# Fitting a minibinder to 8-oxo-dGTP diphosphatase

This site on 8-oxo-dGTP diphosphatase posed a mixed chemical problem: its strands exposed hydrophobic side chains, with both basic and acidic residues close by. A binder had to cover the nonpolar surface while leaving those charges paired or solvated. All structures and binding outcomes described here came from prediction, not measurement.

The target sequence: MTQKQLSVAVGIIRNTEQQYFIARRPDGVHMAGMWEFPGGKIEAGETPEQALIRELHEETGIEAIAPQPLNDKTFSTPERIITLHFFLVETWQGEPYGREGQESRWVSVEALREDEFPPANAEVIRWLKSL

The starting minibinder, 72 residues long: SGGMLSEREQEELEEEVMREAREKMREVRENPELSEGEREELMRDIMAEPRMFQYIFGSERFREQFEELLAQ

A model of the two together, with the target as the first chain:
């Protein structure tokens, strides 16, 4: 068994007005114009929580506090296993912004549209809408 | 997709996935001992990983290469 593994941490940042922080990649990438939740690859030696905190600081400038793990989502083929680790982040220091040049917004749950995100996010978006 | 990979990391991984799929497809096409049904089944299996990547990351470059690969 020689499946390659890729693990990613994804941060769902929610403020006290029940709005969600979303970002969009800069022009020059084929995915320009598609929305995303911030996050990134979990590096060797990191827990998913550690990676989430590091990635949110790098990408949005916040220091996340006590991120709450949600259900993981795993996709596999004979060649690879990809695991998405979702976290709900309701407490932080700083103010999030697109620190890597992304356009960013705070949106209500009603403004989250599945067709504006990569398909793998559909389940978490539906879950957010069910709260 | 949503900060899941840097642009560079995503591009490198997509190239690796497509290269591997093309190599496997070439082997299937060049194997004279495969029946038509066996070839079709192997092609579906080979395409599972490119399809997974398109689903997770949504790359437009990857979509174009994916469609080209299926047309072969």

In the starting model, the binder's N-terminal loop lay against target L6, V8 and V10. Helix 1 offered glutamates to target K4 and R80, helix 2 covered target F75, I82 and L84, and helix 3 reached target H30. Each candidate made one substitution in the baseline, the best design up to that point.

## Helices 1 and 2 along the target's strands

In the computational screen, V17D was predicted to leave binding about unchanged. On helix 1, the valine had only grazed target R80, whereas the aspartate formed a salt bridge with it. Binder E16 lost its own bridge to R80, and helix 2 lost packing against target E79 and I82, so gains and losses may have cancelled. The baseline kept its valine.

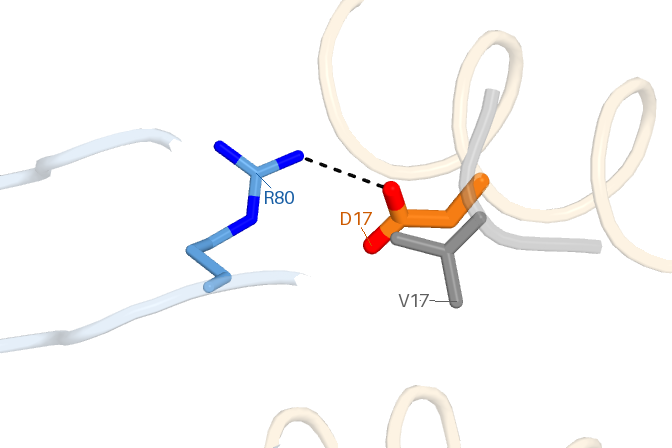
V17D beside target R80, with the old side chain in gray, the new one in orange and the target's residues in blue. Dashes in these pictures mark polar contacts in a single prediction; the text follows the consensus of the predictions, so the two can differ.

Binding-wise, the F57L variant was predicted to be severely impaired. The helix 2 phenylalanine had made only glancing contact with target L6, M31, I82 and P118, yet the leucine variant could not be placed reliably. The ring may have filled space or supported the binder's fold, but those contacts alone did not explain the loss.

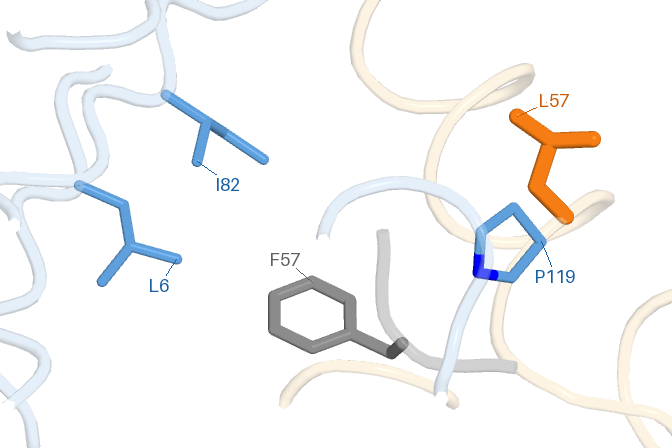
F57L laid onto the earlier design's pose, with target L6, I82 and P119.

Modelled engagement of the target by the V17E variant waned sharply. An acid near target R80 looked chemically reasonable, but the valine's light contact gave way to a complex with no dependable pose. That left no contacts to explain why glutamate fared so differently from aspartate.

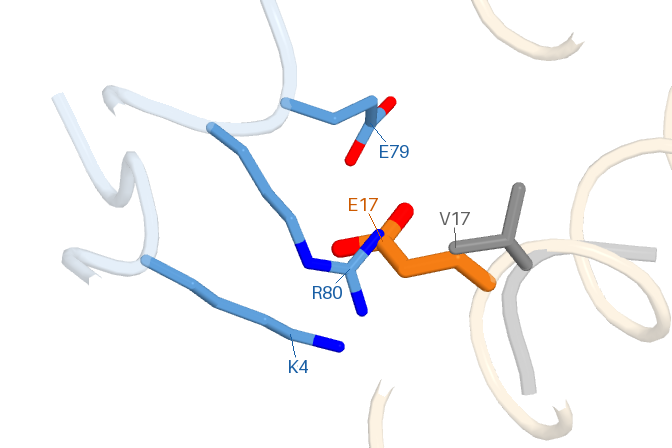
V17E superimposed on the earlier design's pose, near target K4, E79 and R80.

The screen predicted that I56M would weaken binding greatly. From helix 2, the isoleucine had nestled among target F75, I82, L84 and A120; with methionine, no trustworthy arrangement emerged. Both residues are hydrophobic, which suggested that the compact, branched shape mattered.

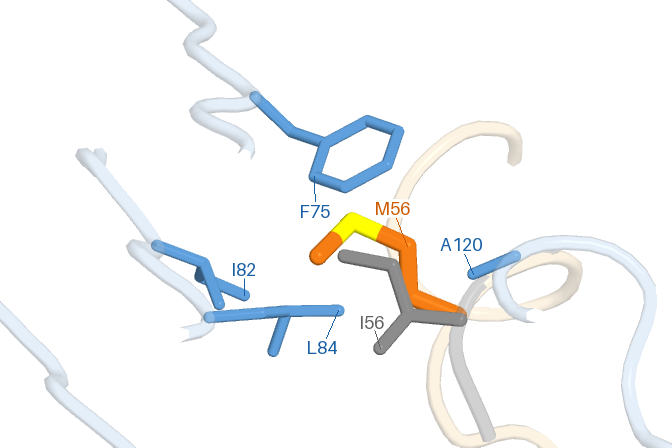
I56M laid onto the earlier design's pose, among target F75, I82, L84 and A120.

For the E9R variant, computed binding was badly impaired. The helix 1 glutamate had sat close to target E43, so reversing its charge might have relieved a repulsion. Instead, the arginine found no stable partner and the binder adopted a different pose. That one pair of like charges was apparently a poor guide to the position's needs.

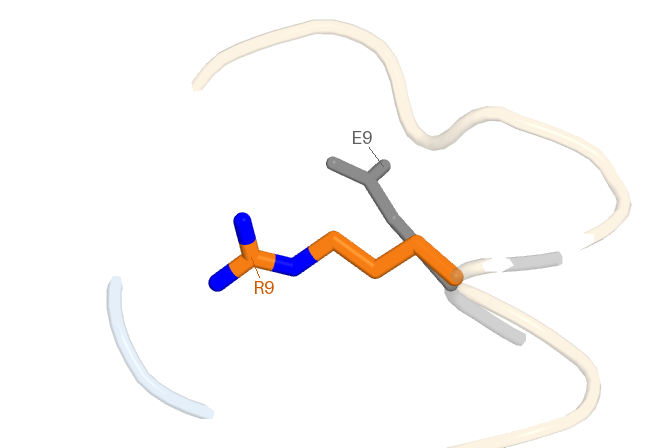
E9R with the old binder laid onto the new pose and no target residue close enough to draw.

Predicted engagement waned with I56L. Leucine retained the isoleucine's contacts with target F75, I82 and A120 but lost target L84, while binder M4 came away from target V10. As with methionine, shape seemed to be the issue: simply moving the side chain's branch point carried a cost.

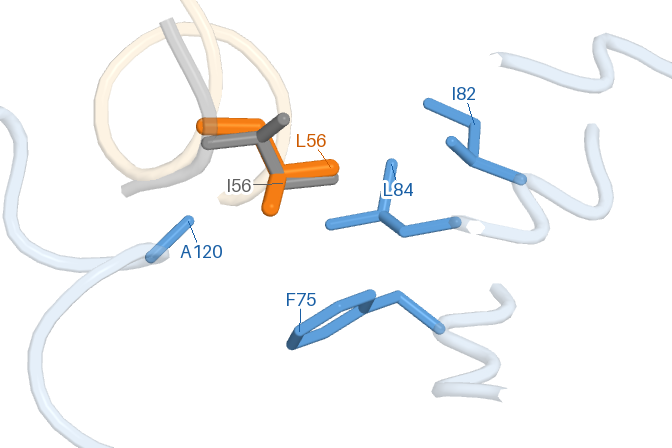
I56L among target F75, I82, L84 and A120.

## The N-terminal loop and the flanks of the hydrophobic patch

In the screen, L5Y was predicted to weaken binding substantially. The loop leucine had rested on target L6, with a backbone hydrogen bond to target R25. Tyrosine instead lay against target M34 and hydrogen-bonded to the backbone of target A32. The pose shifted, separating binder M4 from target V10 and binder E16 from target R80. The larger ring probably could not fit where leucine had been.

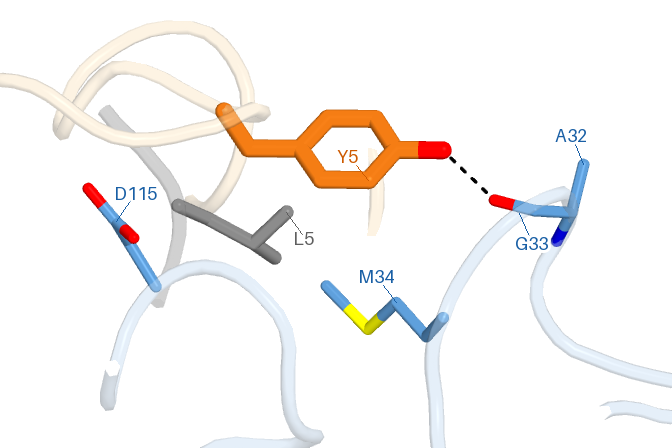
L5Y with the old binder laid onto the new pose, beside target A32, G33, M34 and D115.

In terms of predicted binding, the M52Q variant was impaired. The helix 2 methionine had stretched across target F75, S76, T77 and I82. Glutamine kept only F75 and T77, and binder F53 lost its packing against target R80. Despite a similar length, the polar amide seemed a poor replacement for a thioether on this partly nonpolar surface.

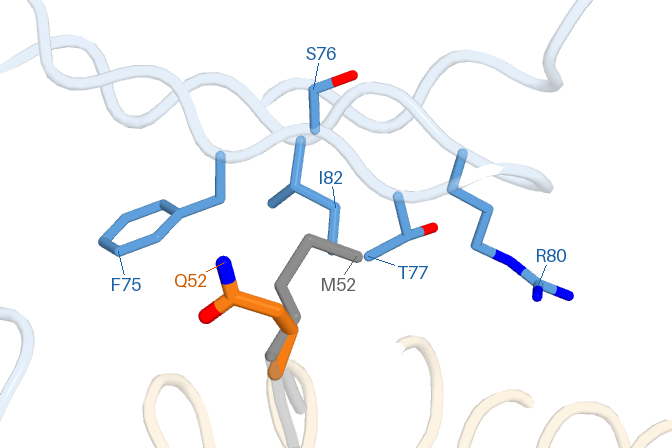
M52Q with target F75, S76, T77, R80 and I82.

Computed engagement by the L13A variant fell steeply. The helix 1 leucine had merely brushed target L6 and R80, but trimming it left the binder without a reliable placement. Its bulk may have helped seat the helix, a role that such faint contacts would not reveal.

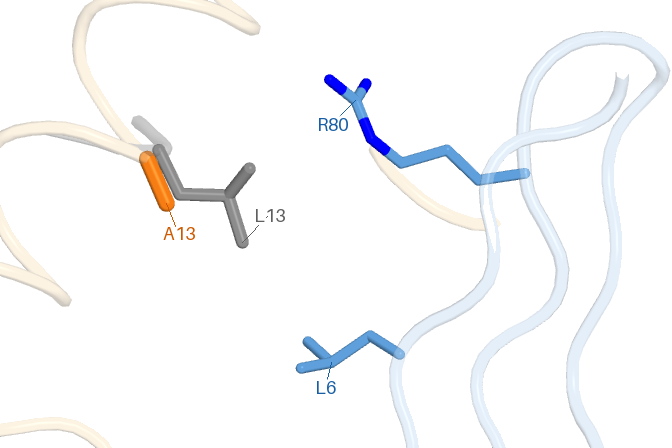
L13A laid onto the earlier design's pose, with target L6 and R80.

## The helices and the charged rim

E7R was predicted to strengthen binding, and it entered the baseline. At the start of helix 1, the glutamate had leaned on target V29, whereas the arginine lightly touched target R25. Binder S1 gained a backbone hydrogen bond to target Q102, and binder E49 lost its packing against target E79. The arginine formed no salt bridge with the target, so the benefit may have been indirect, perhaps through the neighbouring loop.

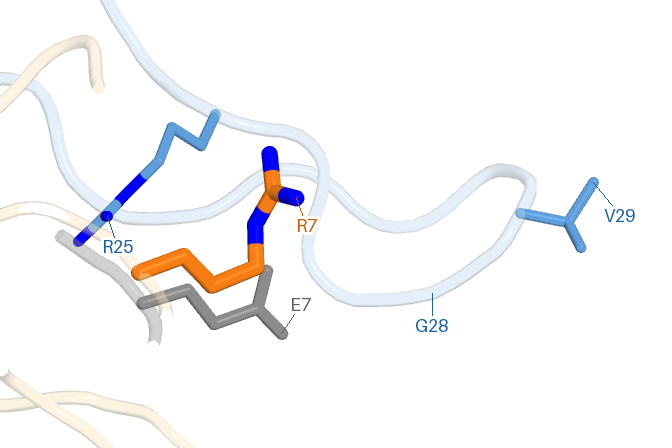
E7R near target R25, G28 and V29.

Against this new baseline, modelled binding of the F53M variant was severely impaired. The helix 2 ring had lain against target R80 and I82; methionine met target V8, I82 and L84 in a different pose. Those were plausible hydrophobic partners, but the rigid ring may have been needed to maintain the binder's orientation.

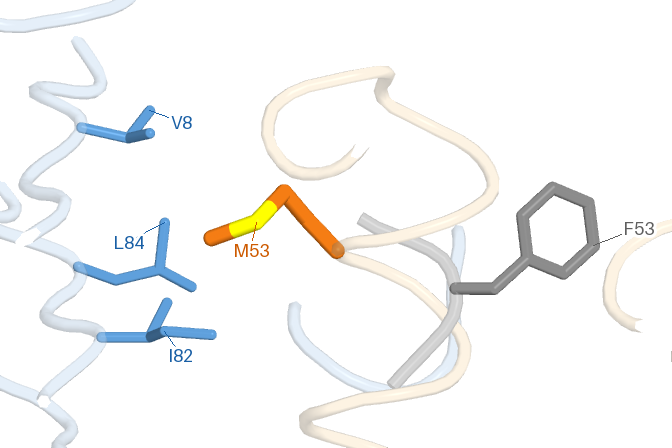
F53M with the old binder laid onto the new pose, beside target V8, I82 and L84.

Predicted engagement dropped sharply with F57V. Of the ring's light contacts with target L6, I82 and P118, valine kept only the last. Binder I56 lost target A120, and binder S1 lost its backbone hydrogen bonds to target E100 and Q102, although binder G2 gained one to target R25. Together with F57L, this suggested that the aromatic bulk supported the surrounding interface.

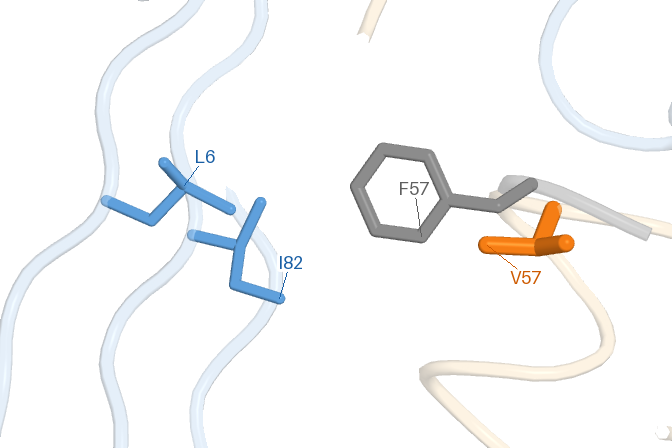
F57V with target L6 and I82.

Screened again, now alongside R7, V17E was predicted to weaken binding. This time the glutamate formed salt bridges with target K4 and R80, where valine had only skimmed R80. Binder F57 settled onto target L6, but binder E16 lost its bridge to K4. The added acid may have competed for partners already engaged, though that did not fully explain why aspartate had been tolerated.

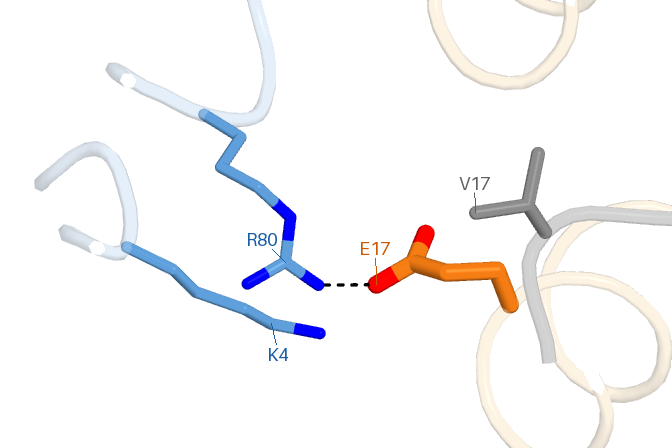
V17E beside target K4 and R80.

## The periphery of the interface

Binding-wise, the P50Y variant was predicted to be improved, and it became the baseline, retaining R7. Neither proline nor tyrosine made a persistent contact with the target. Elsewhere, binder L5 moved from target L6 to V8 and G40, and binder E9 gained a hydrogen bond to the backbone of target K41. Binder M4 lost target V8, and binder F53 lost target R80. Proline cannot donate a backbone hydrogen bond, so replacing it may have relaxed helix 2 and reseated the binder.

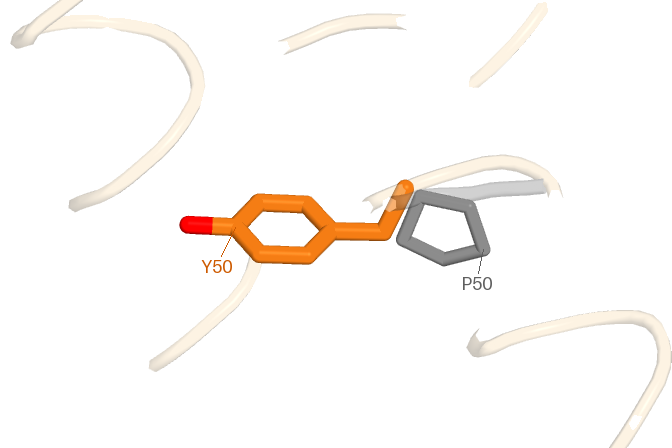
P50Y, with no target residue close enough to draw.

Modelled engagement by the E60Q variant persisted essentially unchanged, and the substitution was not kept. On helix 3, both residues made a backbone hydrogen bond to target D27 and rested against target H30. Neither interaction appeared to need the negative charge.

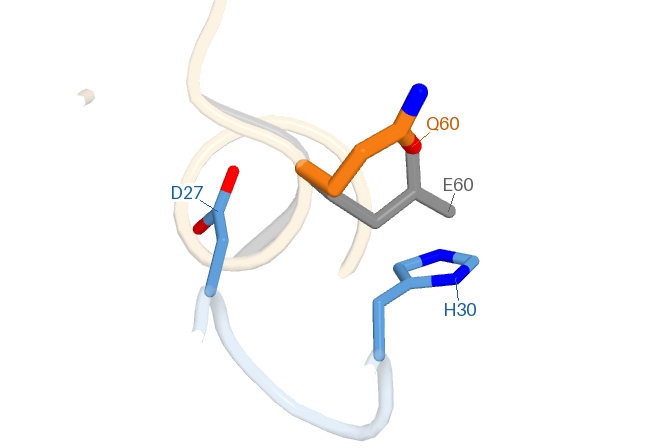
E60Q with target D27 and H30.

In the screen, S1R was predicted to leave binding about the same. The terminal serine had made faint contact with target R25, D27 and E36. Arginine lay against target E100 and made backbone hydrogen bonds to it and to target Q102. Binder L5, L13 and K24 lost packing against target G40, L6 and E79, respectively, which may have offset the gain. The serine stayed.

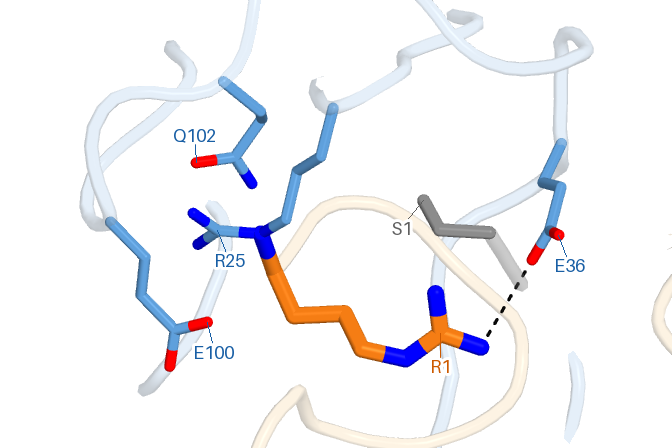
S1R with the old binder laid onto the new pose, near target R25, E36, E100 and Q102.

## The interface as a whole

The best design carried E7R and P50Y. It was predicted to bind far better than the starting design, with a confidently modelled interface.

Its sequence: SGGMLSRREQEELEEEVMREAREKMREVRENPELSEGEREELMRDIMAEYRMFQYIFGSERFREQFEELLAQ

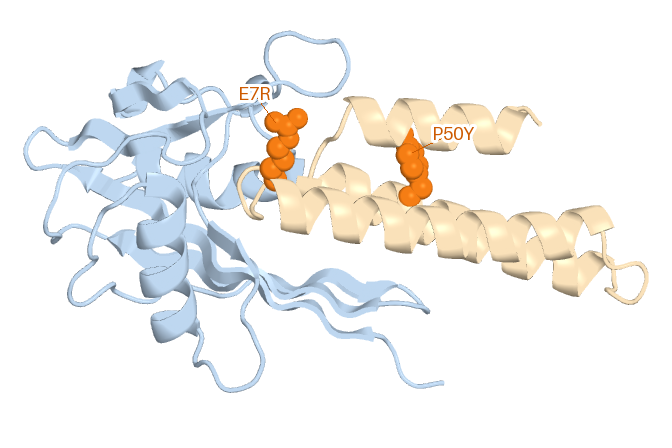
The whole final complex, with the target in pale blue, the binder in pale orange and the side chains changed by E7R and P50Y as orange spheres.

The predictions favored a closely fitted hydrophobic centre: isoleucine at binder position 56 against target F75, I82, L84 and A120, and methionine at 52 across target F75, S76, T77 and I82. They also preferred leucine at binder positions 5 and 13 and phenylalanine at 53 and 57 over the replacements tried. Binder M4 and Y55 added packing and backbone hydrogen bonds, while binder E16, E20 and E49 paired with target R80, the first two also with target K4, and binder K24 paired with target E79. None of those residues was varied, so their importance remained an inference.

Around that centre, the predictions favored arginine over glutamate at binder position 7 and tyrosine over proline at 50, and were indifferent to the substitutions at 1 and 60. They argued against reshaping the central hydrophobic side chains or making them polar, shrinking bulky residues because their contacts looked slight, and placing tyrosine at binder position 5. They also gave no reward for simply adding an opposite charge near a charged target residue: on the binder, aspartate at 17 gained nothing, while glutamate at 17 and arginine at 9 weakened predicted binding.